Student: How does a binder cover a surface where charged arginines lie beside a greasy patch of proline, methionine and tryptophan? That is the problem posed by this bacterial HxlR-type helix-turn-helix protein.

The target sequence is: MVLDHKLVFTADEVYCPVRATLALLGQKWVPHIIYELIGGKRRFNELATVVGGCNSRTLRDRLRALEELEIVSRRIVETMPPWVEYELTSRGRELAQALSGLEAWGRRYMMPPA

The starting design, a minibinder of 64 residues, is: SRAALEAELARLQSIYMGVFNEIQELDARPDSDSPAIVRRLAELDKQEGEYFGAILRVRAALAQ

Predicted complex (target, then binder):
């Protein structure tokens, strides 16, 4: 099934879980958002700050897509003042581990020339 | 004074709740990606951050 978000494939492509995963990780800021959540939950405005250069609309779109895929969970902390927090799910932590492997490979083989 | 800071905290919290609630309402809309809603959410996100920070500063002053 093709997702209705910015992460969906076109109708003329055969669905492939690996290609879907790479399409997700290829969205600007998605890998950085995942990395910034490894250490724990963050408020929306904290994420906006640490990701840097990501406008509020784009960050919201990315977080909505990650929530729909159950990679990130969103909850309202019911205090005064309340706020919205984002945190990696178990699925999200597994993806973060896979991404760390890709990062290690990239640091070894995809560095710019000296 | 403490009474002035407590009054300021109550006013800030009231304003913040309005901003927070409007964000949740607009974000949940099926058309939340429309240009008008996107623009409004950007304004509200900025206000939310400013009032959240102000509340924390007044709380810090009250806790001294």
């Amino acid at each position: 099934m093709v997702l209705d978000h910015k992460l969906v494939f076109t109708a003329d492509e055969v669905y492939c879980p690996v290609r879907a995963t790479l399409a997700l990780l290829g969205q600007k800021w998605v890998p950085h958002i995942i990395y910034e959540l490894i250490g724990g939950k963050r408020r929306f405005n904290e994420l906006a700050t640490v990701v840097g250069g990501c406008n509020s609309r784009t960050l919201r779109d990315r977080l909505r897509a990650l929530e729909e895929l159950e990679i990130v969970s969103r909850r309202i902390v019911e205090t005064m003042p309340p706020w919205v927090e984002y945190e990696l799910t178990s699925r999200g932590r597994e993806l973060a581990q896979a991404l760390s492997g890709l990062e290690a490979w990239g640091r070894r083989y995809m560095m710019p020339p000296a | 004074s403490r009474a002035a800071l407590e009054a300021e905290l109550a006013r800030l919290q009231s304003i913040y709740m309005g901003v927070f609630n409007e964000i949740q309402e607009l974000d949940a809309r099926p058309d939340s990606d429309s240009p008008a809603i996107v623009r409004r959410l950007a304004e509200l996100d900025k206000q939310e951050g400013e009032y959240f920070g102000a509340i924390l500063r007044v709380r810090a002053a009250l806790a001294q």

Tutor: The binder lays two helices across both kinds of surface. Nothing here is measured, so every structure and effect on binding is a prediction. Each mutant is built on the best design so far, the working design, and compared with it.

Student: Would changing the binder's phenylalanine 20 to tyrosine and proline 30 to tyrosine be a gain or a loss?

Tutor: Neither, by prediction, so the working design stays. In the first helix, Phe20 rests against the target's Ile76, Pro82, Trp83 and Val84, whereas Tyr20 keeps only Pro82. Loop position 30 makes no lasting contact either way. The binder's Gln24 loses its hydrogen bond to target Arg74, but its Arg59 gains a salt bridge to target Glu78, so the changes may offset each other.

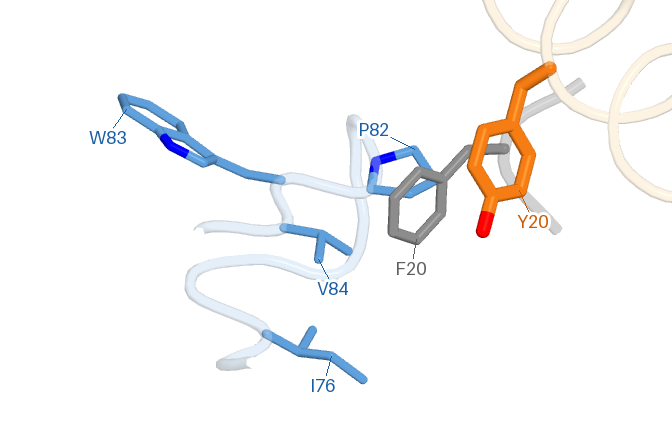
Phenylalanine 20 (gray) to tyrosine (orange), with target Ile76, Pro82, Trp83 and Val84 in blue. The close-ups each come from a single predicted structure, whose polar contacts are dashed; the description keeps to bonds found in a majority of the models.

Student: Is the phenylalanine 20 to valine mutant a stronger binder?

Tutor: No, it is predicted to be far weaker, and it cannot be placed reliably on the target. Valine is hydrophobic, but probably too short to reach across the patch as an aromatic ring can.

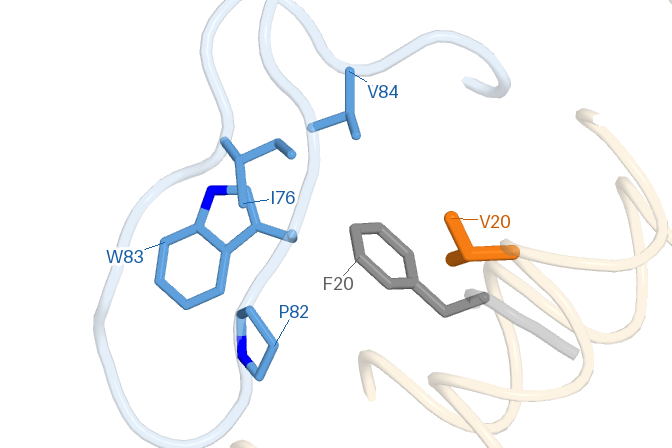
Phenylalanine 20 to valine, with target Ile76, Pro82, Trp83 and Val84.

Student: With proline 30 to tyrosine alone, does the binder become less sticky?

Tutor: No, it is modelled as about equally sticky, and the mutation is not kept. Neither loop residue settles against the target, and binder Leu41 slips off target Arg60 at no evident cost.

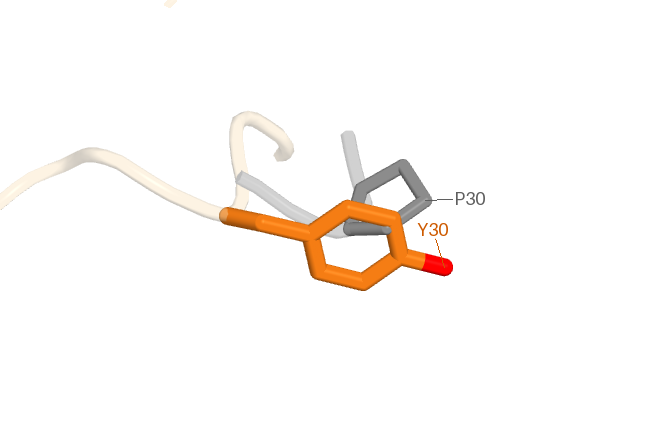
Proline 30 to tyrosine, with no target residue near enough to draw.

Student: Should aspartate 27 to glutamate be considered a downgrade?

Tutor: No, the prediction is a lateral move, so Asp27 stays. From the first helix, it forms salt bridges with the target's Arg60 and Arg64, while glutamate pairs with Arg60 and Arg74. This arginine cluster seems able to accommodate an acid of either length.

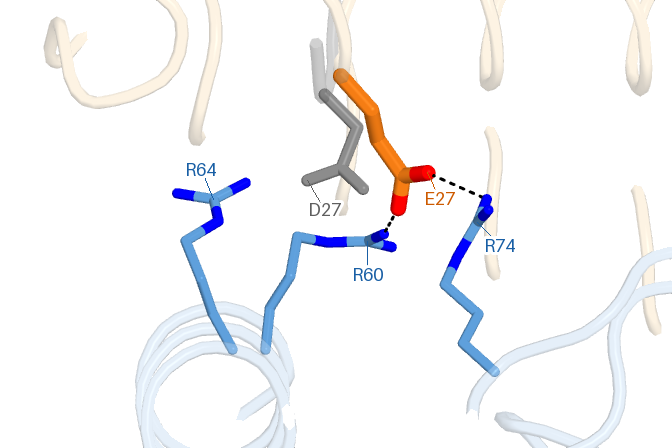
Aspartate 27 to glutamate, with target Arg60, Arg64 and Arg74.

Student: Is it true that phenylalanine 52 to glutamate would leave binding unaffected?

Tutor: No, binding is expected to drop. Phe52, in the second helix, lies against the target's Arg43, Pro81 and Trp83. Glutamate trades that packing for a salt bridge to Arg43, while binder Glu48 loses its own bridge to that arginine. The new charge pair apparently just replaces an existing one.

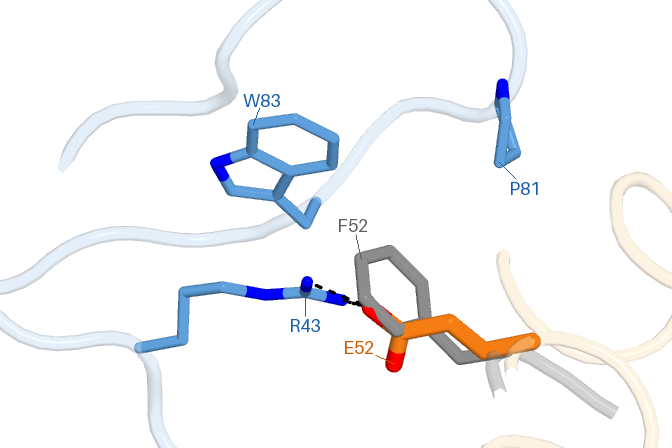
Phenylalanine 52 to glutamate, with target Arg43, Pro81 and Trp83.

Student: Would proline 30 to tyrosine together with proline 35 to arginine be a gain or a loss?

Tutor: A predicted gain, and both enter the working design. Tyr30 now leans on target Arg64, and binder Asp45 adds a backbone hydrogen bond with target Asn45. Arg35, in the second helix, has no stable partner on the target. Since Tyr30 alone makes little difference, the mutation at 35 seems to matter, by itself or in combination. Replacing a rigid proline there may let the neighboring loop settle differently.

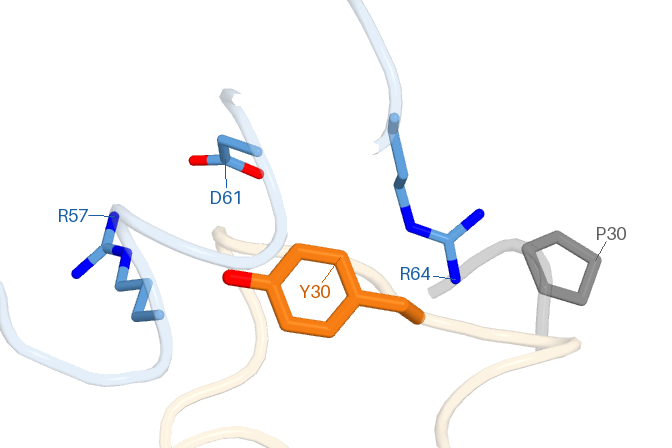
Proline 30 to tyrosine, with the old binder overlaid on the new pose beside target Arg57, Asp61 and Arg64.

Student: Do valine 38 to glutamine and phenylalanine 52 to tyrosine make a stronger binder?

Tutor: No, a weaker one in the model. Gln38, in the second helix, keeps valine's contact with target Arg57 and adds a hydrogen bond to it. However, Tyr52 loses the contact with target Pro81, and binder Glu48 loses its bridge to target Arg43. Neither mutation can be blamed separately.

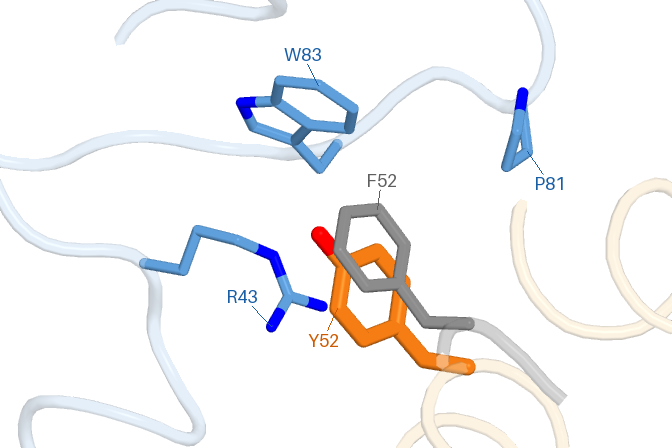
Phenylalanine 52 to tyrosine, with target Arg43, Pro81 and Trp83.

Student: With aspartate 45 to histidine and phenylalanine 52 to glycine, does the binder become less sticky?

Tutor: Yes, far less by prediction, with no trustworthy bound arrangement. Asp45, in the second helix, normally touches the target's Phe44, hydrogen bonds with Asn45 and Ser56, and pairs with Arg60. Histidine removes that negative charge, while glycine removes the ring at 52 and may loosen the helix. Either or both could be responsible.

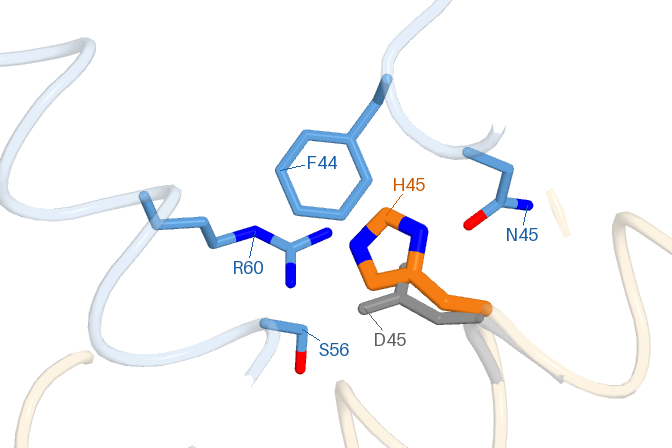
Aspartate 45 to histidine, with the mutant overlaid on the earlier pose beside target Phe44, Asn45, Ser56 and Arg60.

Student: Is tyrosine 16 to alanine a downgrade from the working design?

Tutor: Yes, a computed downgrade. Tyr16, in the first helix, covers the target's Pro81 and Pro82 and hydrogen bonds to the Pro82 backbone. Alanine retains only the Pro81 contact, and the binder's Phe20 and Asp27 also lose some contacts. Aromatic rings stack well on prolines, so this one may steady the whole helix against the target.

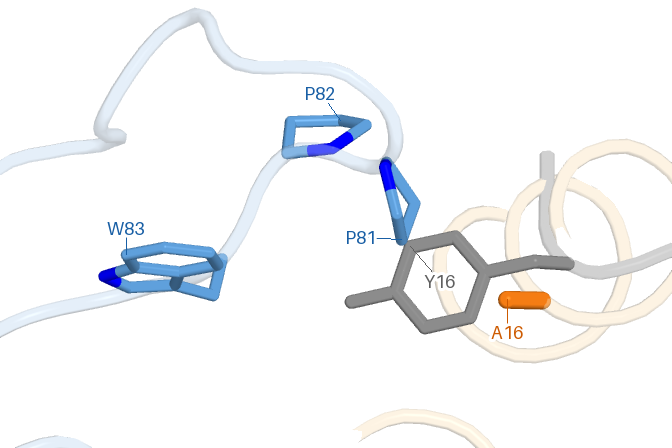
Tyrosine 16 to alanine, with target Pro81, Pro82 and Trp83.

Student: Would aspartate 45 to glutamate leave binding unaffected?

Tutor: No, predicted binding falls. Glutamate still meets the target's Phe44 and Arg60 but gives up the hydrogen bonds with Asn45 and Ser56. Binder Glu48 also disengages from target Arg43 and Asn45. The charge is unchanged, so the extra length is the likely difficulty.

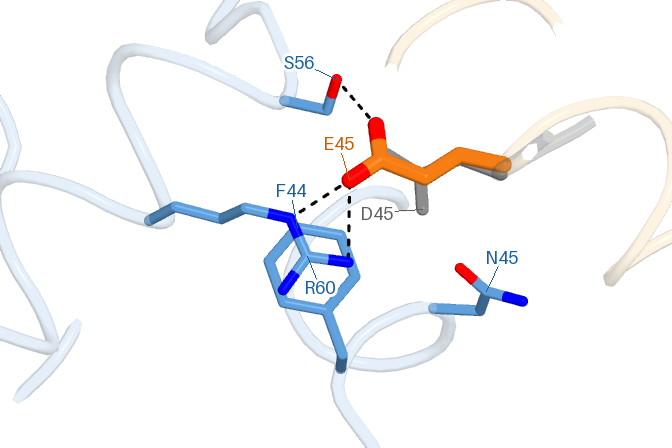
Aspartate 45 to glutamate, with target Phe44, Asn45, Ser56 and Arg60.

Student: Is aspartate 27 to glutamine a gain or a loss?

Tutor: A large predicted loss, leaving no dependable placement on the target. In the current working design, Asp27 forms salt bridges with the target's Arg60, Arg64 and Arg74. Glutamine is about the size of the glutamate tolerated earlier but is neutral, which suggests that negative charge is what counts here.

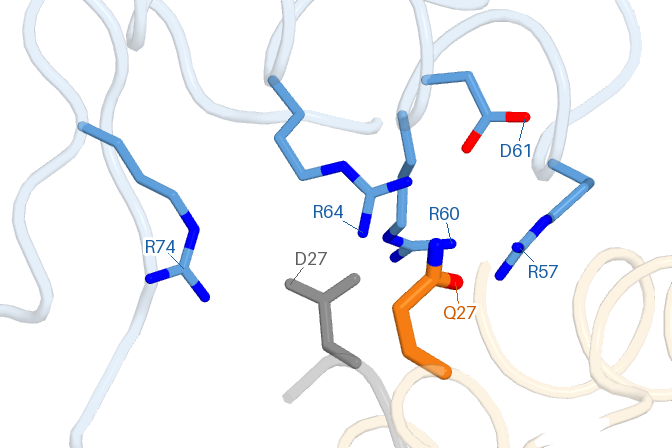
Aspartate 27 to glutamine, with target Arg57, Arg60, Asp61, Arg64 and Arg74.

Student: Does the glutamate 48 to threonine mutant bind more strongly?

Tutor: No, it is computed to bind far more weakly. This second-helix position keeps its hydrogen bond to target Asn45, but the short, neutral threonine cannot form the salt bridge to Arg43. Binder Phe20 also comes away from target Trp83 and Val84. New contacts from the binder's Ser32 and Arg59 evidently do not compensate.

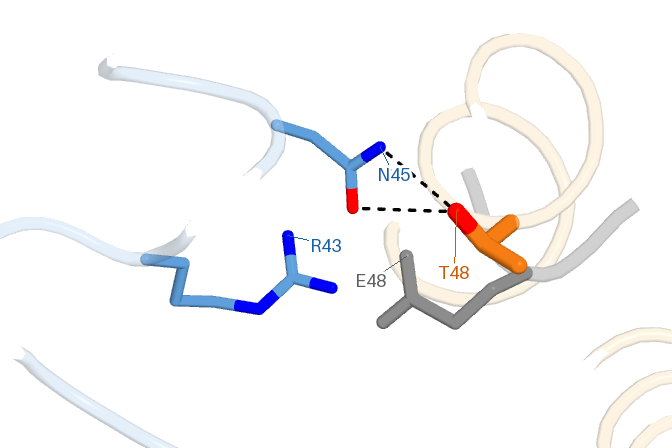
Glutamate 48 to threonine, with target Arg43 and Asn45.

Student: Does phenylalanine 52 to valine make the binder less sticky?

Tutor: Yes, less sticky in the prediction. Valine reaches the target's Trp83 but neither Arg43 nor Pro81, and binder Met17 loses touch with target Met80. Being hydrophobic appears insufficient without the breadth of the ring.

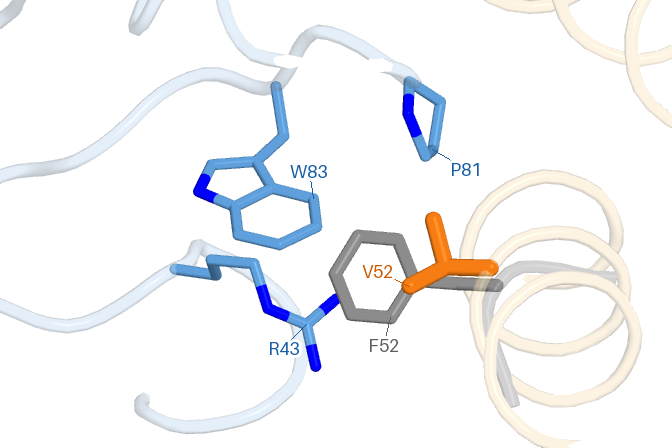
Phenylalanine 52 to valine, with target Arg43, Pro81 and Trp83.

Student: Should glutamine 13 to leucine count as a downgrade?

Tutor: No, it is a predicted upgrade, and it joins the working design. Gln13, in the first helix, touches only the target's Met80, while leucine nestles against both Met80 and Pro81. A nonpolar side chain probably suits this greasy loop better than an amide, which is costly to shield from water.

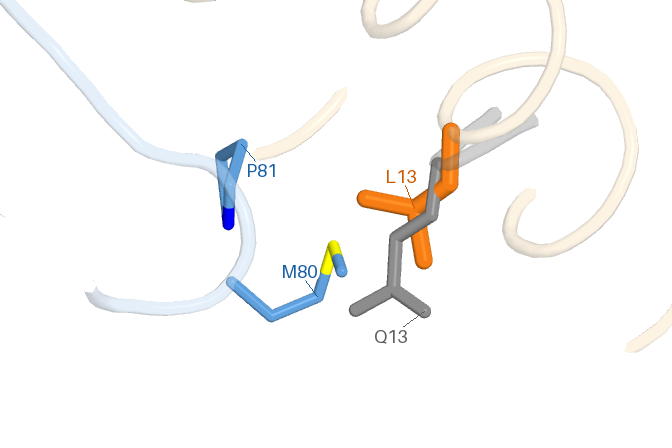
Glutamine 13 to leucine, with target Met80 and Pro81.

Student: Is it true that serine 34 to aspartate leaves binding unchanged?

Tutor: No, modelled binding rises, and Asp34 is carried forward. Neither residue at this loop position holds a contact with the target, so the contacts do not explain the gain. Longer-range attraction to the arginine-rich surface is one possibility.

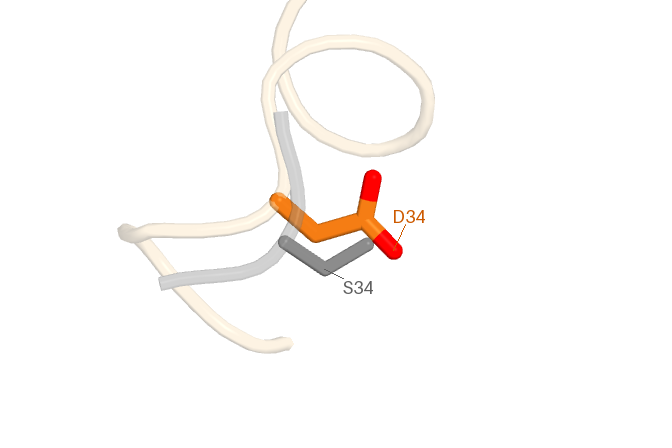
Serine 34 to aspartate, with no target residue near enough to draw.

Student: Would glutamate 48 to arginine be a gain or a loss?

Tutor: A large loss, by prediction. The salt bridge to target Arg43 disappears, and Arg48 only grazes target Asn45, which also loses its backbone hydrogen bond with binder Asp45. Repulsion from Arg43 may contribute. Together with the threonine mutant, this points to a need for an acid at 48.

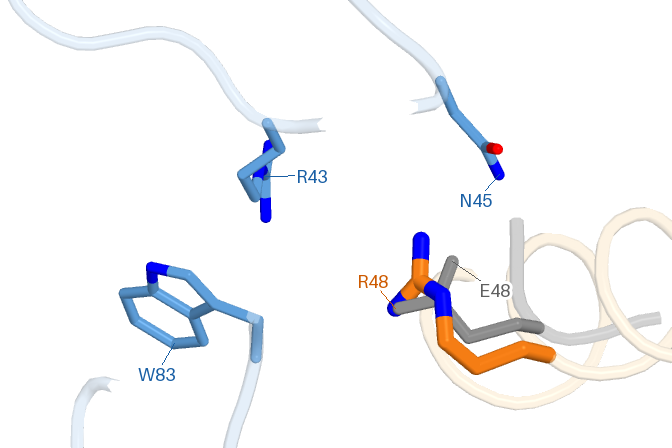
Glutamate 48 to arginine, with target Arg43, Asn45 and Trp83.

Student: Is the mutant with serine 32 to glycine and aspartate 45 to glutamate a stronger binder?

Tutor: No, it is expected to be weaker. Gly32 preserves the binder loop's backbone hydrogen bond to target Arg57, and Glu45 keeps the contacts with target Phe44, Asn45 and Arg60, so the contacts offer no explanation. The result agrees with the earlier glutamate at 45, although glycine could also play a part.

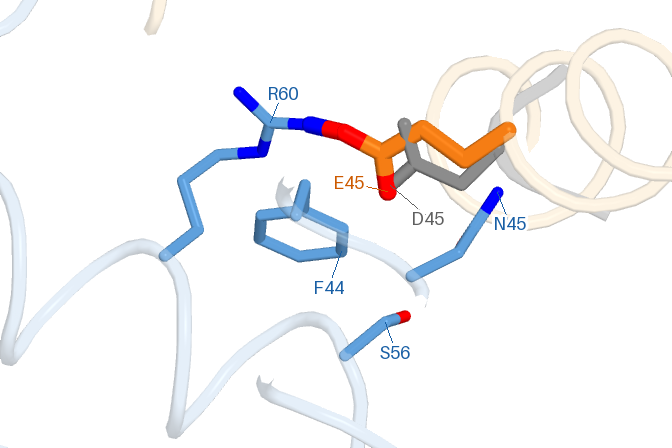
Aspartate 45 to glutamate, with target Phe44, Asn45, Ser56 and Arg60.

Student: With leucine 13 to glutamate, does the binder become less sticky?

Tutor: Yes, the model makes it less sticky, so Leu13 stays. Like the original glutamine, glutamate touches target Met80 but misses Pro81. Both comparisons suggest that this position prefers a nonpolar side chain.

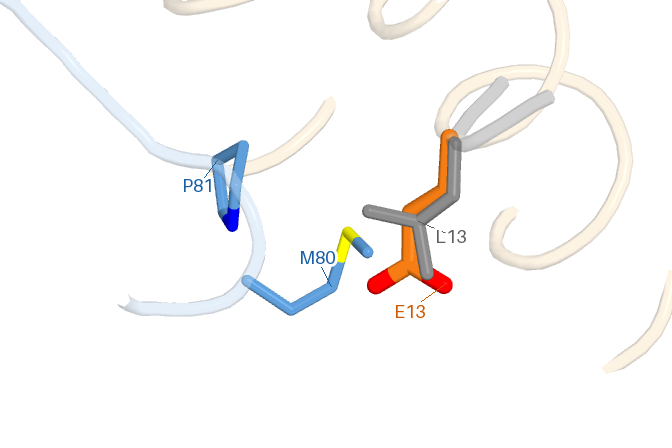
Leucine 13 to glutamate, with target Met80 and Pro81.

Student: Which design comes out best overall?

Tutor: The one combining glutamine 13 to leucine, proline 30 to tyrosine, serine 34 to aspartate and proline 35 to arginine. It is predicted to bind far better than the starting design, and its interface is modelled with confidence.

Its sequence is: SRAALEAELARLLSIYMGVFNEIQELDARYDSDDRAIVRRLAELDKQEGEYFGAILRVRAALAQ

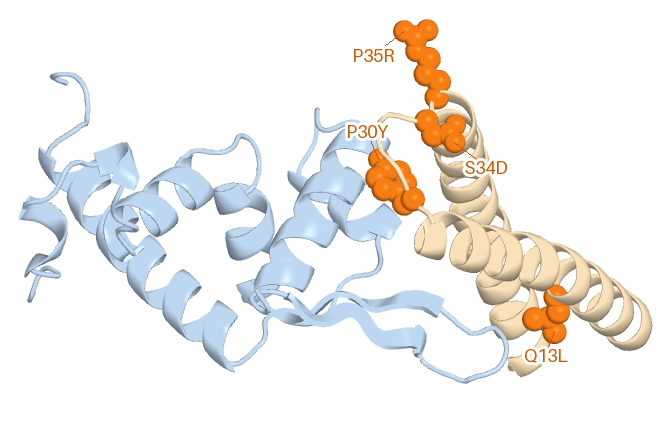
The final complex, with the target pale blue, the binder pale orange and the side chains that differ from the start as orange spheres.

Student: So what does this target want from a binder?

Tutor: The predictions favor broad, largely nonpolar side chains over the target's stretch from Met80 to Val84. On the binder, that means leucine at 13, tyrosine at 16, an aromatic ring at 20 and phenylalanine at 52.

They also favor acids facing the target's arginines. Binder position 27 accepts aspartate or glutamate beside target Arg60, Arg64 and Arg74. Position 45 prefers the shorter aspartate against target Arg60, and position 48 prefers glutamate against target Arg43 and Asn45. Around the binder's loop, Asp34 and the pairing of Tyr30 with Arg35 are favored, although only Tyr30 of these touches the target, lying against its Arg60, Asp61 and Arg64 in the final model.

The predictions argue against shrinking the aromatic residues, neutralizing or reversing the key acids, and lengthening the acid at 45. They also disfavor an acid at 13 or 52, where nonpolar packing appears to be worth more than added charge, even on so positive a site.